# Shaping a nanobody against a TfoX domain-containing protein

The target is a TfoX domain-containing protein from Bacteroidota, and the sequence used here may be just one domain of it.

Target sequence: MMKMNELPNIGSELAKRLESAGFGTVESLKEAGSRQVFQALNAMDPSVCINTLYALEGAVRNIRWHSLSLEDKRDLNEFFKLVKSSTRVR

The site is mostly helical, with a charged stretch running alongside hydrophobic and small polar side chains. The binder is a nanobody (VHH).

Starting design: QVQLVESGGGLVQAGGSLRLSCAASGSTISLYVMGWYRQAPGKERELVAAILSNGRYTYYADSVKGRFTISRDNAKNTVYLQMNSLKPEDTAVYYCAALRYYETPDYWGQGTQVTVSS

The two are predicted to dock like this:
Amino acid sequence: MMKMNELPNIGSELAKRLESAGFGTVESLKEAGSRQVFQALNAMDPSVCINTLYALEGAVRNIRWHSLSLEDKRDLNEFFKLVKSSTRVR
Amino acid sequence: QVQLVESGGGLVQAGGSLRLSCAASGSTISLYVMGWYRQAPGKERELVAAILSNGRYTYYADSVKGRFTISRDNAKNTVYLQMNSLKPEDTAVYYCAALRYYETPDYWGQGTQVTVSS
Repeated sequence: MMKMNELPNIGSELAKRLESAGFGTVESLKEAGSRQVFQALNAMDPSVCINTLYALEGAVRNIRWHSLSLEDKRDLNEFFKLVKSSTRVR
Repeated sequence: QVQLVESGGGLVQAGGSLRLSCAASGSTISLYVMGWYRQAPGKERELVAAILSNGRYTYYADSVKGRFTISRDNAKNTVYLQMNSLKPEDTAVYYCAALRYYETPDYWGQGTQVTVSS
């Protein structure tokens, strides 16, 4: 059974945040996928950045995040802006 | 530069369906994330559904999952929201929005009223 900190891109600080968000196992992270996990992290801490989303997607695929394709990064960036734009407006 | 005009709103009984359209002009929406927001009286505007520029990912608020479907037709420069199994809680002004450059929508439509009666 692979431990969370043995995944690429996942350091001790991110692993702690993932555990706090309910994604304390590699299986739970991969089952949820980067976008669902990122939404949960953003709900806990709205300052979470695009690099965290890249890190999560790379971890799900078991690759270093710089190996993500330009197309995948573009899609993740669009999703990131969407999540940030979902703040309610009076 | 981009003008967004919603249509298809109206009065409908609970359990009914409506299809909203958002026609864009001035520039193509092919590079924009498109979204539908809604605002009920006395409440904050909330994101209801969104679709990425290439259509590969769609987002839905939990309150509408399984009932609403967003789609886009880049050739017609138009975005749609199919709303099924409507509830009184869905009563709101629905706004089309286009997002590309910022972490908030770049352009908004004028809104279309949807009223769901029991």

Numbering is sequential along each chain and follows no antibody scheme. All structures and binding effects described here are computed, not measured.

At the start, the binder's CDR2 loop meets target Glu71, Arg74, Asp75 and Glu78. CDR3 lies against target Lys81, Leu82, Lys84 and Ser85, and the framework reaches from target Leu82 to Arg90. Every replacement is made in the binder, and each variant is built on and compared with the best design so far.

## Variant 1: S53M

Problem: Is S53M worth making?

Solution: Probably not; binding is predicted to fall sharply. Binder Ser53 hydrogen-bonds to target Arg74 and Glu78, and its backbone also bonds to Glu78. With methionine, no reliable pose emerges, perhaps because a long nonpolar side chain cannot stand in for a compact hydroxyl.

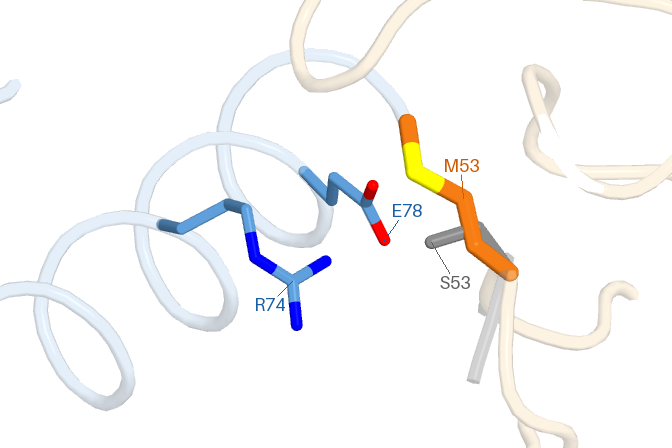
S53M overlaid on the earlier pose near target Arg74 and Glu78, with the old side chain gray, the new one orange and target residues blue. In every panel, a dashed line is a polar contact in that particular model; some don't hold up in repeat predictions, and the text doesn't count them.

## Variant 2: L52S

Problem: Briefly, what does L52S do to binding?

Solution: It impairs predicted binding. Binder Leu52 rests against target Asp75 and Glu78, whereas serine only grazes Glu78 and Leu82. The pose shifts, and binder Tyr37 and Arg45 lose contact with target Ser85 and Val89, respectively. In this background, leucine's bulk may help seat the binder.

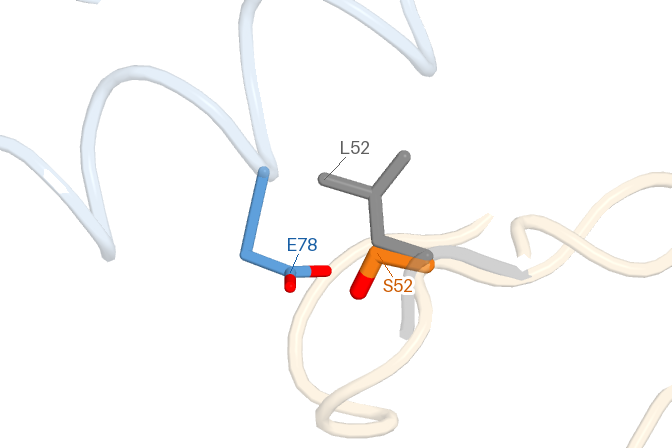
L52S beside target Glu78, with the old binder overlaid on the new pose.

## Variant 3: S53D

Problem: Should I expect S53D to boost binding?

Solution: No, expect a steep decline. The binder can no longer be placed with confidence. Aspartate puts a negative charge where binder Ser53 bonds to target Glu78, so repulsion may outweigh any attraction to target Arg74.

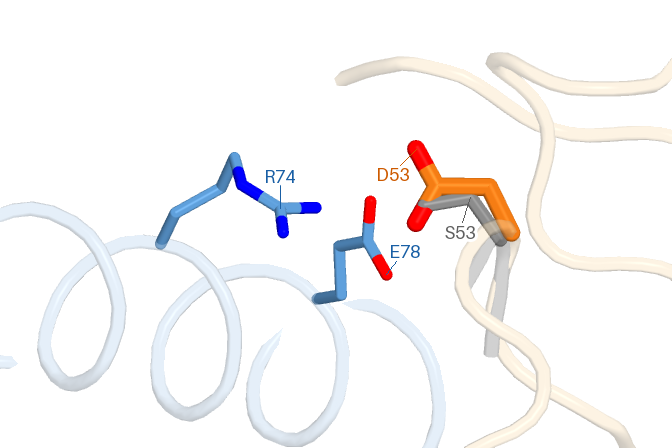
S53D overlaid on the earlier pose, with target Arg74 and Glu78.

## Variant 4: L31D and S53N

Problem: Do L31D and S53N together tend to improve or spoil binding?

Solution: They are predicted to spoil it badly, leaving no dependable pose. Binder Leu31 only brushes target Glu78, but aspartate there could repel it. Asparagine, though polar, may not reproduce the bonding geometry of binder Ser53. The two effects cannot be separated.

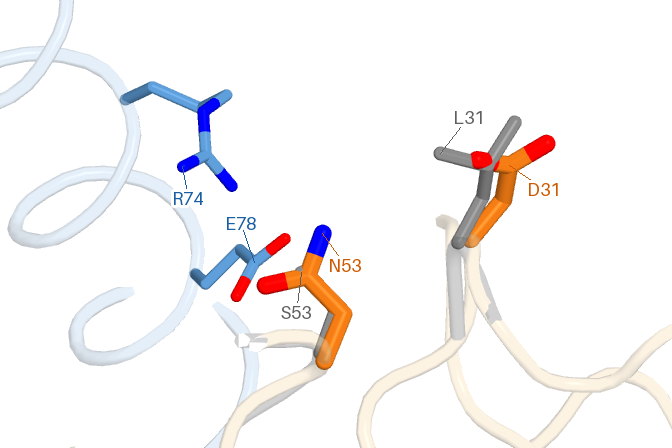
S53N and L31D overlaid on the earlier pose, with target Arg74 and Glu78.

## Variant 5: L52Q and L99F

Problem: I am considering L52Q with L99F. Worth it?

Solution: Probably not; a large loss of binding is predicted, and the pose is uncertain. Binder Leu52 lies against target Asp75 and Glu78, and binder Leu99 against target Lys81, Leu82 and Ser85. Glutamine's polarity or phenylalanine's bulky ring could upset that packing.

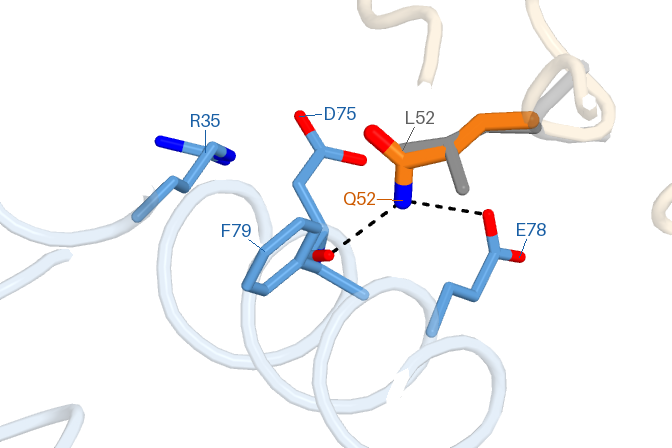
L52Q with target Arg35, Asp75, Glu78 and Phe79.

## Variant 6: N54V

Problem: In short, how does N54V affect binding?

Solution: It severely impairs modelled binding, and no convincing pose remains. Binder Asn54 hydrogen-bonds to target Asp75. Valine's side chain cannot do that, and its branched, greasy shape may suit this loop and its acidic surroundings poorly.

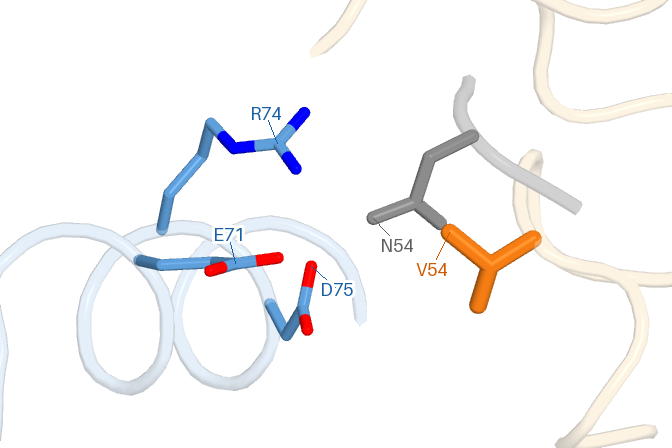
N54V with target Glu71, Arg74 and Asp75.

## Variant 7: L31H and Y59S

Problem: Should I expect L31H with Y59S to strengthen binding?

Solution: No, expect a large decline, with no settled pose. Binder Tyr59 covers target Leu82, while binder Leu31 hardly reaches target Glu78. Losing the aromatic ring is a plausible cause, but the histidine may contribute too.

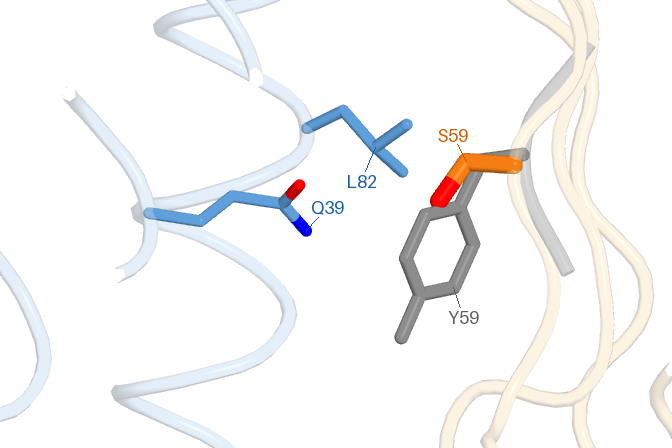
Y59S with target Gln39 and Leu82.

## Variant 8: L31S and N54P

Problem: Could you tell me whether L31S with N54P helps or harms binding?

Solution: The pair is predicted to harm it greatly, and the binder's placement becomes unreliable. Proline removes the side chain that bonds to target Asp75 and may distort CDR2. The effect of serine at binder position 31, on the edge of the interface, is not isolated.

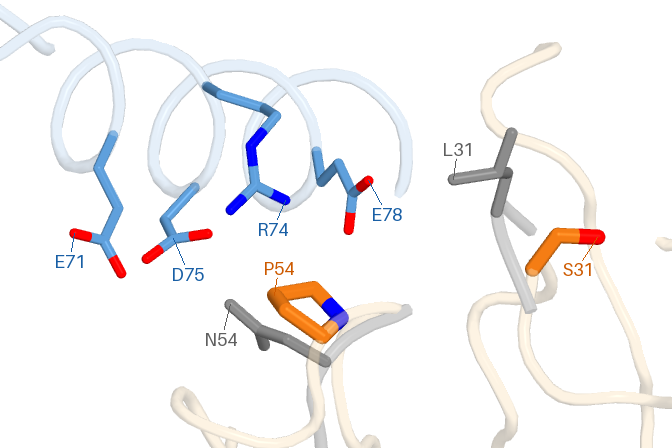
N54P and L31S with target Glu71, Arg74, Asp75 and Glu78.

## Variant 9: N54S and E103D

Problem: Are N54S and E103D worth making?

Solution: Not for binding; little change is expected. Binder Ser54 preserves the hydrogen bond to target Asp75. Binder Asp103 keeps its packing against target Lys84 and its backbone bond to Ser85, and adds a salt bridge to target Arg88 with no evident net benefit. The starting design remains the best design so far.

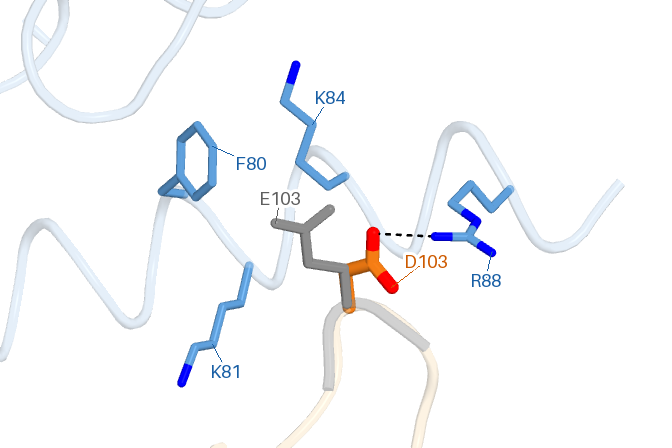
E103D with target Phe80, Lys81, Lys84 and Arg88.

## Variant 10: Y57K and Y101L

Problem: Briefly, what do Y57K and Y101L do to binding?

Solution: They improve predicted binding, and both are carried forward. Binder position 57 trades packing against target Arg35 and Phe79 for a salt bridge to Asp75. Binder Leu101 nestles against target Asn77 and Glu78, where tyrosine only skimmed Lys81. Either better charge matching or closer packing could be responsible.

The pose also shifts. Binder Tyr37 now bonds to the backbone of target Leu82 instead of to Ser85, and binder Asn54 releases target Asp75.

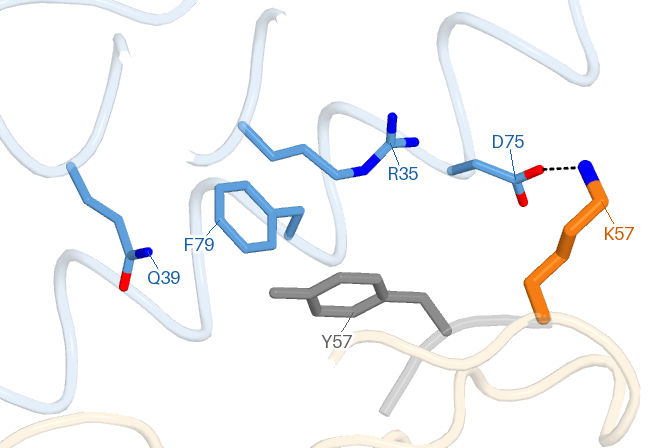
Y57K with target Arg35, Gln39, Asp75 and Phe79.

## Variant 11: S53A and Y59H

Problem: Should I expect a boost from S53A with Y59H?

Solution: No, expect binding to decline. Binder Ala53 keeps the backbone bond to target Glu78 but lacks serine's side-chain bond. Binder His59 still bonds to target Gln39 and touches Phe79, but no longer packs against Gln39. The missing hydroxyl at position 53 may matter, though the smaller ring could share the blame.

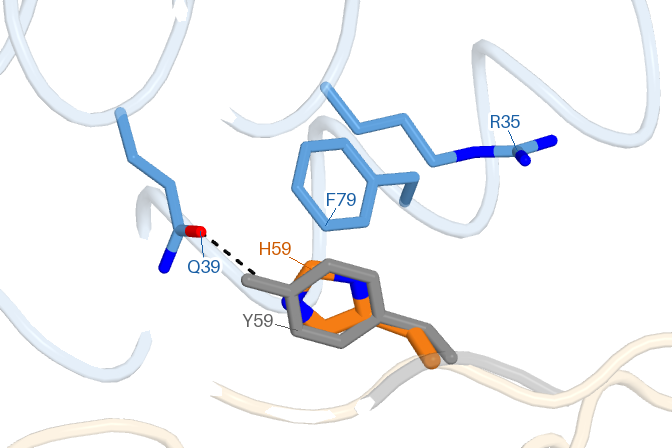
Y59H with target Arg35, Gln39 and Phe79.

## Variant 12: M34V, L52S and L99V

Problem: Do M34V, L52S and L99V together tend to improve or spoil binding?

Solution: They are predicted to improve it, and all three are kept. Binder Val99 retains leucine's packing against target Lys81 and Leu82, while binder Val34 and Ser52 make only glancing contact. Binder Arg56 gains a salt bridge to target Glu71, but binder Lys57 loses its bridge to target Asp75 and nears the like-charged target Arg61.

These mixed contacts do not explain the gain. L52S is unfavorable alone in the starting design, so its effect may depend on its neighbors or simply be outweighed here.

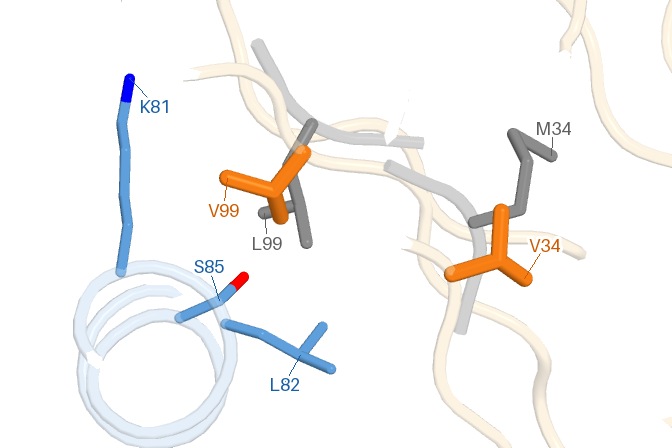
L99V and M34V with target Lys81, Leu82 and Ser85.

## Variant 13: D106P

Problem: I am thinking about D106P. Worth it?

Solution: Probably not; binding is predicted to fall a long way. Binder Asp106 hydrogen-bonds to target Ser85 and forms a salt bridge with Arg88, and proline does neither. Binder Ser53 also loses its bond to target Arg74 and its backbone bond to Glu78, suggesting that the disturbance spreads to CDR2.

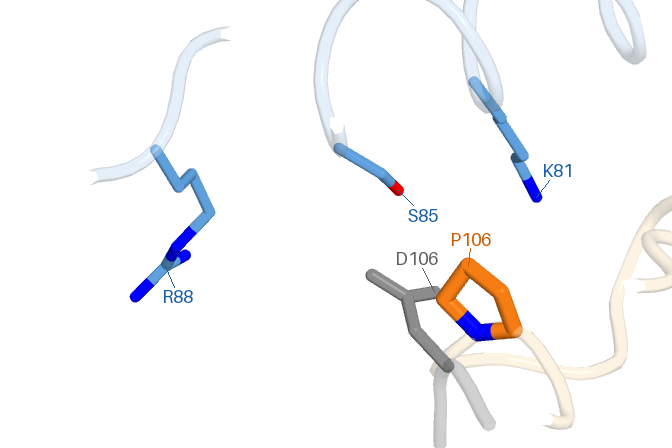
D106P with target Lys81, Ser85 and Arg88.

## Variant 14: S53K and R56T

Problem: In brief, how do S53K and R56T affect binding?

Solution: They greatly impair computed binding. Binder Lys53 forms salt bridges with target Asp75 and Glu78, but serine's hydrogen bonds disappear. Binder Thr56 gives up the bridge to target Glu71, and binder Trp108 leaves target Ser85. The new charge pairs apparently cannot make up for these losses.

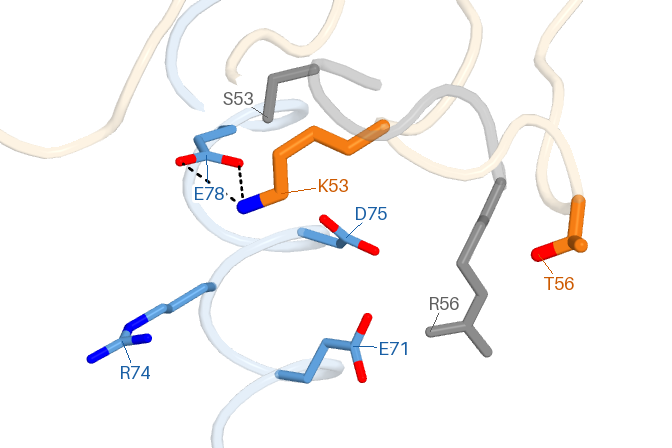
S53K and R56T with target Glu71, Arg74, Asp75 and Glu78.

## Variant 15: G35E and V99I

Problem: Should I expect G35E with V99I to boost binding?

Solution: No, expect a major drop, with no trustworthy pose. Binder Gly35 lies just within reach of target Leu82, so glutamate may force bulk and charge against a hydrophobic surface. Isoleucine could also alter how binder position 99 fits against target Lys81 and Leu82.

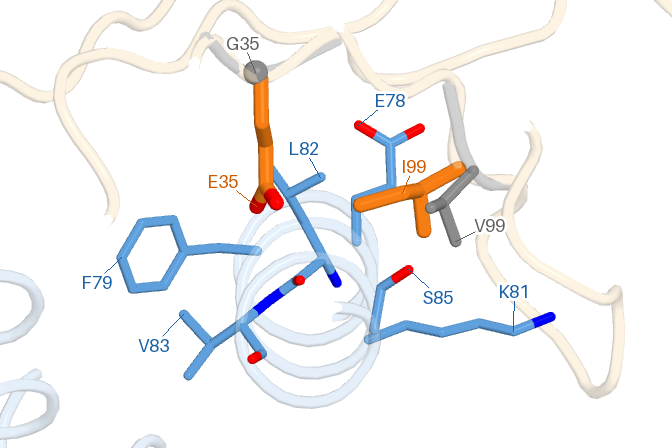
V99I and G35E overlaid on the earlier pose, with target residues including Glu78, Lys81, Leu82 and Ser85.

## Variant 16: G35L, S53D and L101Y

Problem: Would G35L, S53D and L101Y together help or harm binding?

Solution: They are predicted to harm it severely, and the pose is unresolved. S53D alone is already very unfavorable in the starting design. In addition, binder Leu35 may crowd target Leu82, and binder Tyr101 may disrupt leucine's fit against target Arg74, Asn77 and Glu78.

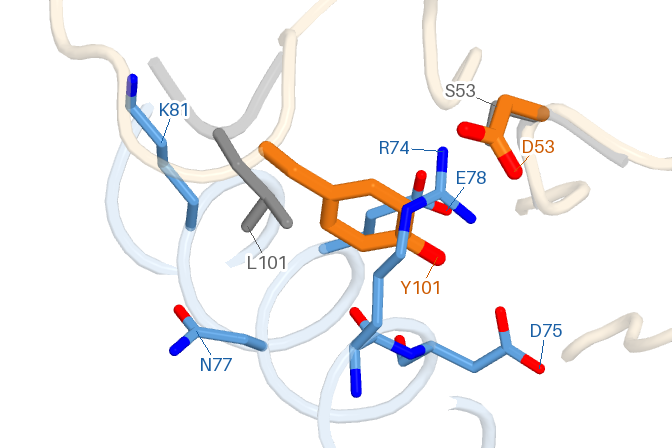
L101Y and S53D overlaid on the earlier pose, with target Arg74, Asp75, Asn77, Glu78 and Lys81.

## Variant 17: V33A

Problem: Is V33A worth making?

Solution: Probably, yes. A gain in binding is predicted, and the replacement is kept. Binder Ala33 stays against target Glu78 but drops valine's contact with Leu82. The smaller side chain may let the binder settle differently: its Arg45 meets target Val89, its Asn54 bonds to target Asp75 again, and its Asp106 pairs with target Lys81. Meanwhile, binder Ser53 loses its bond to target Arg74.

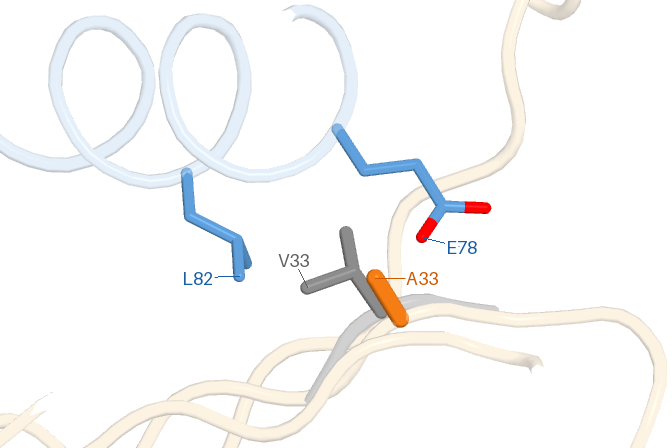
V33A with target Glu78 and Leu82.

## Variant 18: D106P

Problem: Briefly, with binder Ala33 in place, what does D106P do to binding?

Solution: It has essentially no predicted effect, and aspartate stays. Proline forfeits the salt bridge to target Lys81 and the hydrogen bond to Ser85, while the backbone of binder Tyr60 gains a bond to target Gln36. This time binder Ser53 keeps its hold on target Glu78, which may explain the contrast with variant 13.

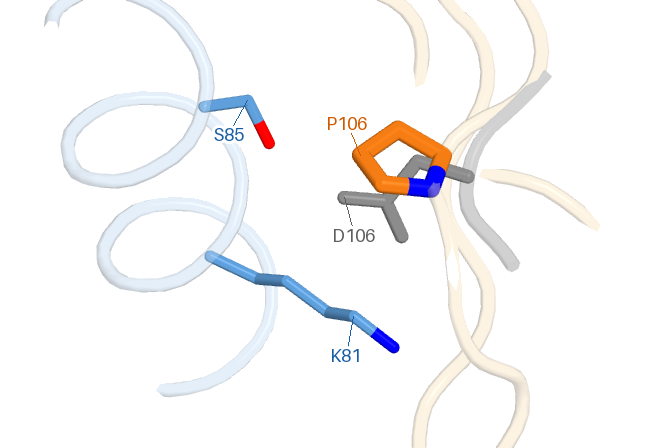
D106P with target Lys81 and Ser85.

## Variant 19: A33P, S53Y and K57G

Problem: Should I expect A33P, S53Y and K57G to strengthen binding?

Solution: No, expect a sharp decline, with no credible pose. Proline may strain CDR1, tyrosine may be too large beside target Glu78, and glycine removes the side chain lying against target Arg35 and Asp75. Any of these could be responsible.

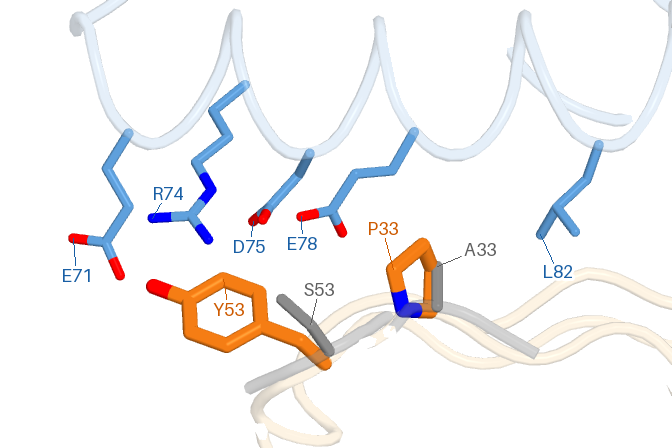
S53Y and A33P with target Glu71, Arg74, Asp75, Glu78 and Leu82.

## The final design

The best design overall is variant 17, which carries V33A, M34V, L52S, Y57K, L99V and Y101L. It is predicted to bind far better than the starting design, and its interface is modelled with confidence.

Final sequence: QVQLVESGGGLVQAGGSLRLSCAASGSTISLYAVGWYRQAPGKERELVAAISSNGRKTYYADSVKGRFTISRDNAKNTVYLQMNSLKPEDTAVYYCAAVRLYETPDYWGQGTQVTVSS

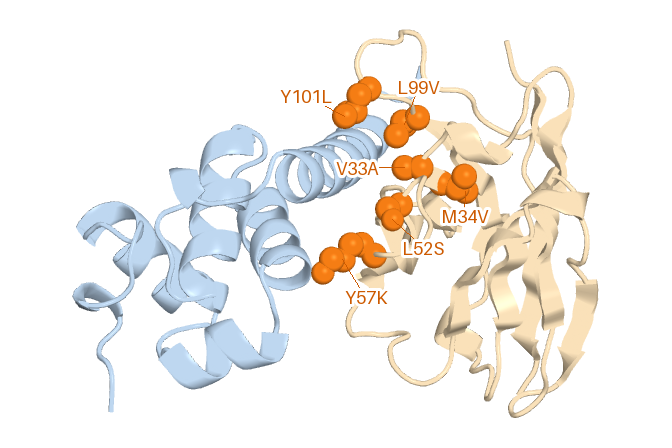
The whole final complex, with the target pale blue, the binder pale orange and side chains that differ from the start as orange spheres.

## What this target wants from a binder

At the target's acidic stretch, the predictions favor compact hydrogen-bonding side chains. Binder Ser53, bonded to target Glu78, is the clearest case, since every variant replacing it fares worse. Binder position 54 suits asparagine, or apparently serine, opposite target Asp75. Nearby, binder Arg56 pairs with target Glu71, and binder Lys57 lies against target Arg35 and Asp75.

Along target Glu78 to Leu82, the predictions favor modest aliphatic side chains: binder Ala33, Val99 and Leu101, although only alanine's benefit is isolated. Aromatic residues surround them in the final model, with binder Tyr37 on target Leu82, binder Tyr59 on target Arg35, Gln39 and Phe79, and binder Trp108 on target Ser85 and Val89. The CDR3 backbone bonds to target Lys81, and aspartate is the safer choice at binder position 106.

The predictions argue against bulk or charge at binder position 53 and valine at 54. Less directly, since the evidence comes from combined replacements, they disfavor proline at 54, large side chains at 35 and loss of the ring at 59. An added salt bridge does not guarantee a predicted gain, and a replacement's cost can change as the rest of the binder changes.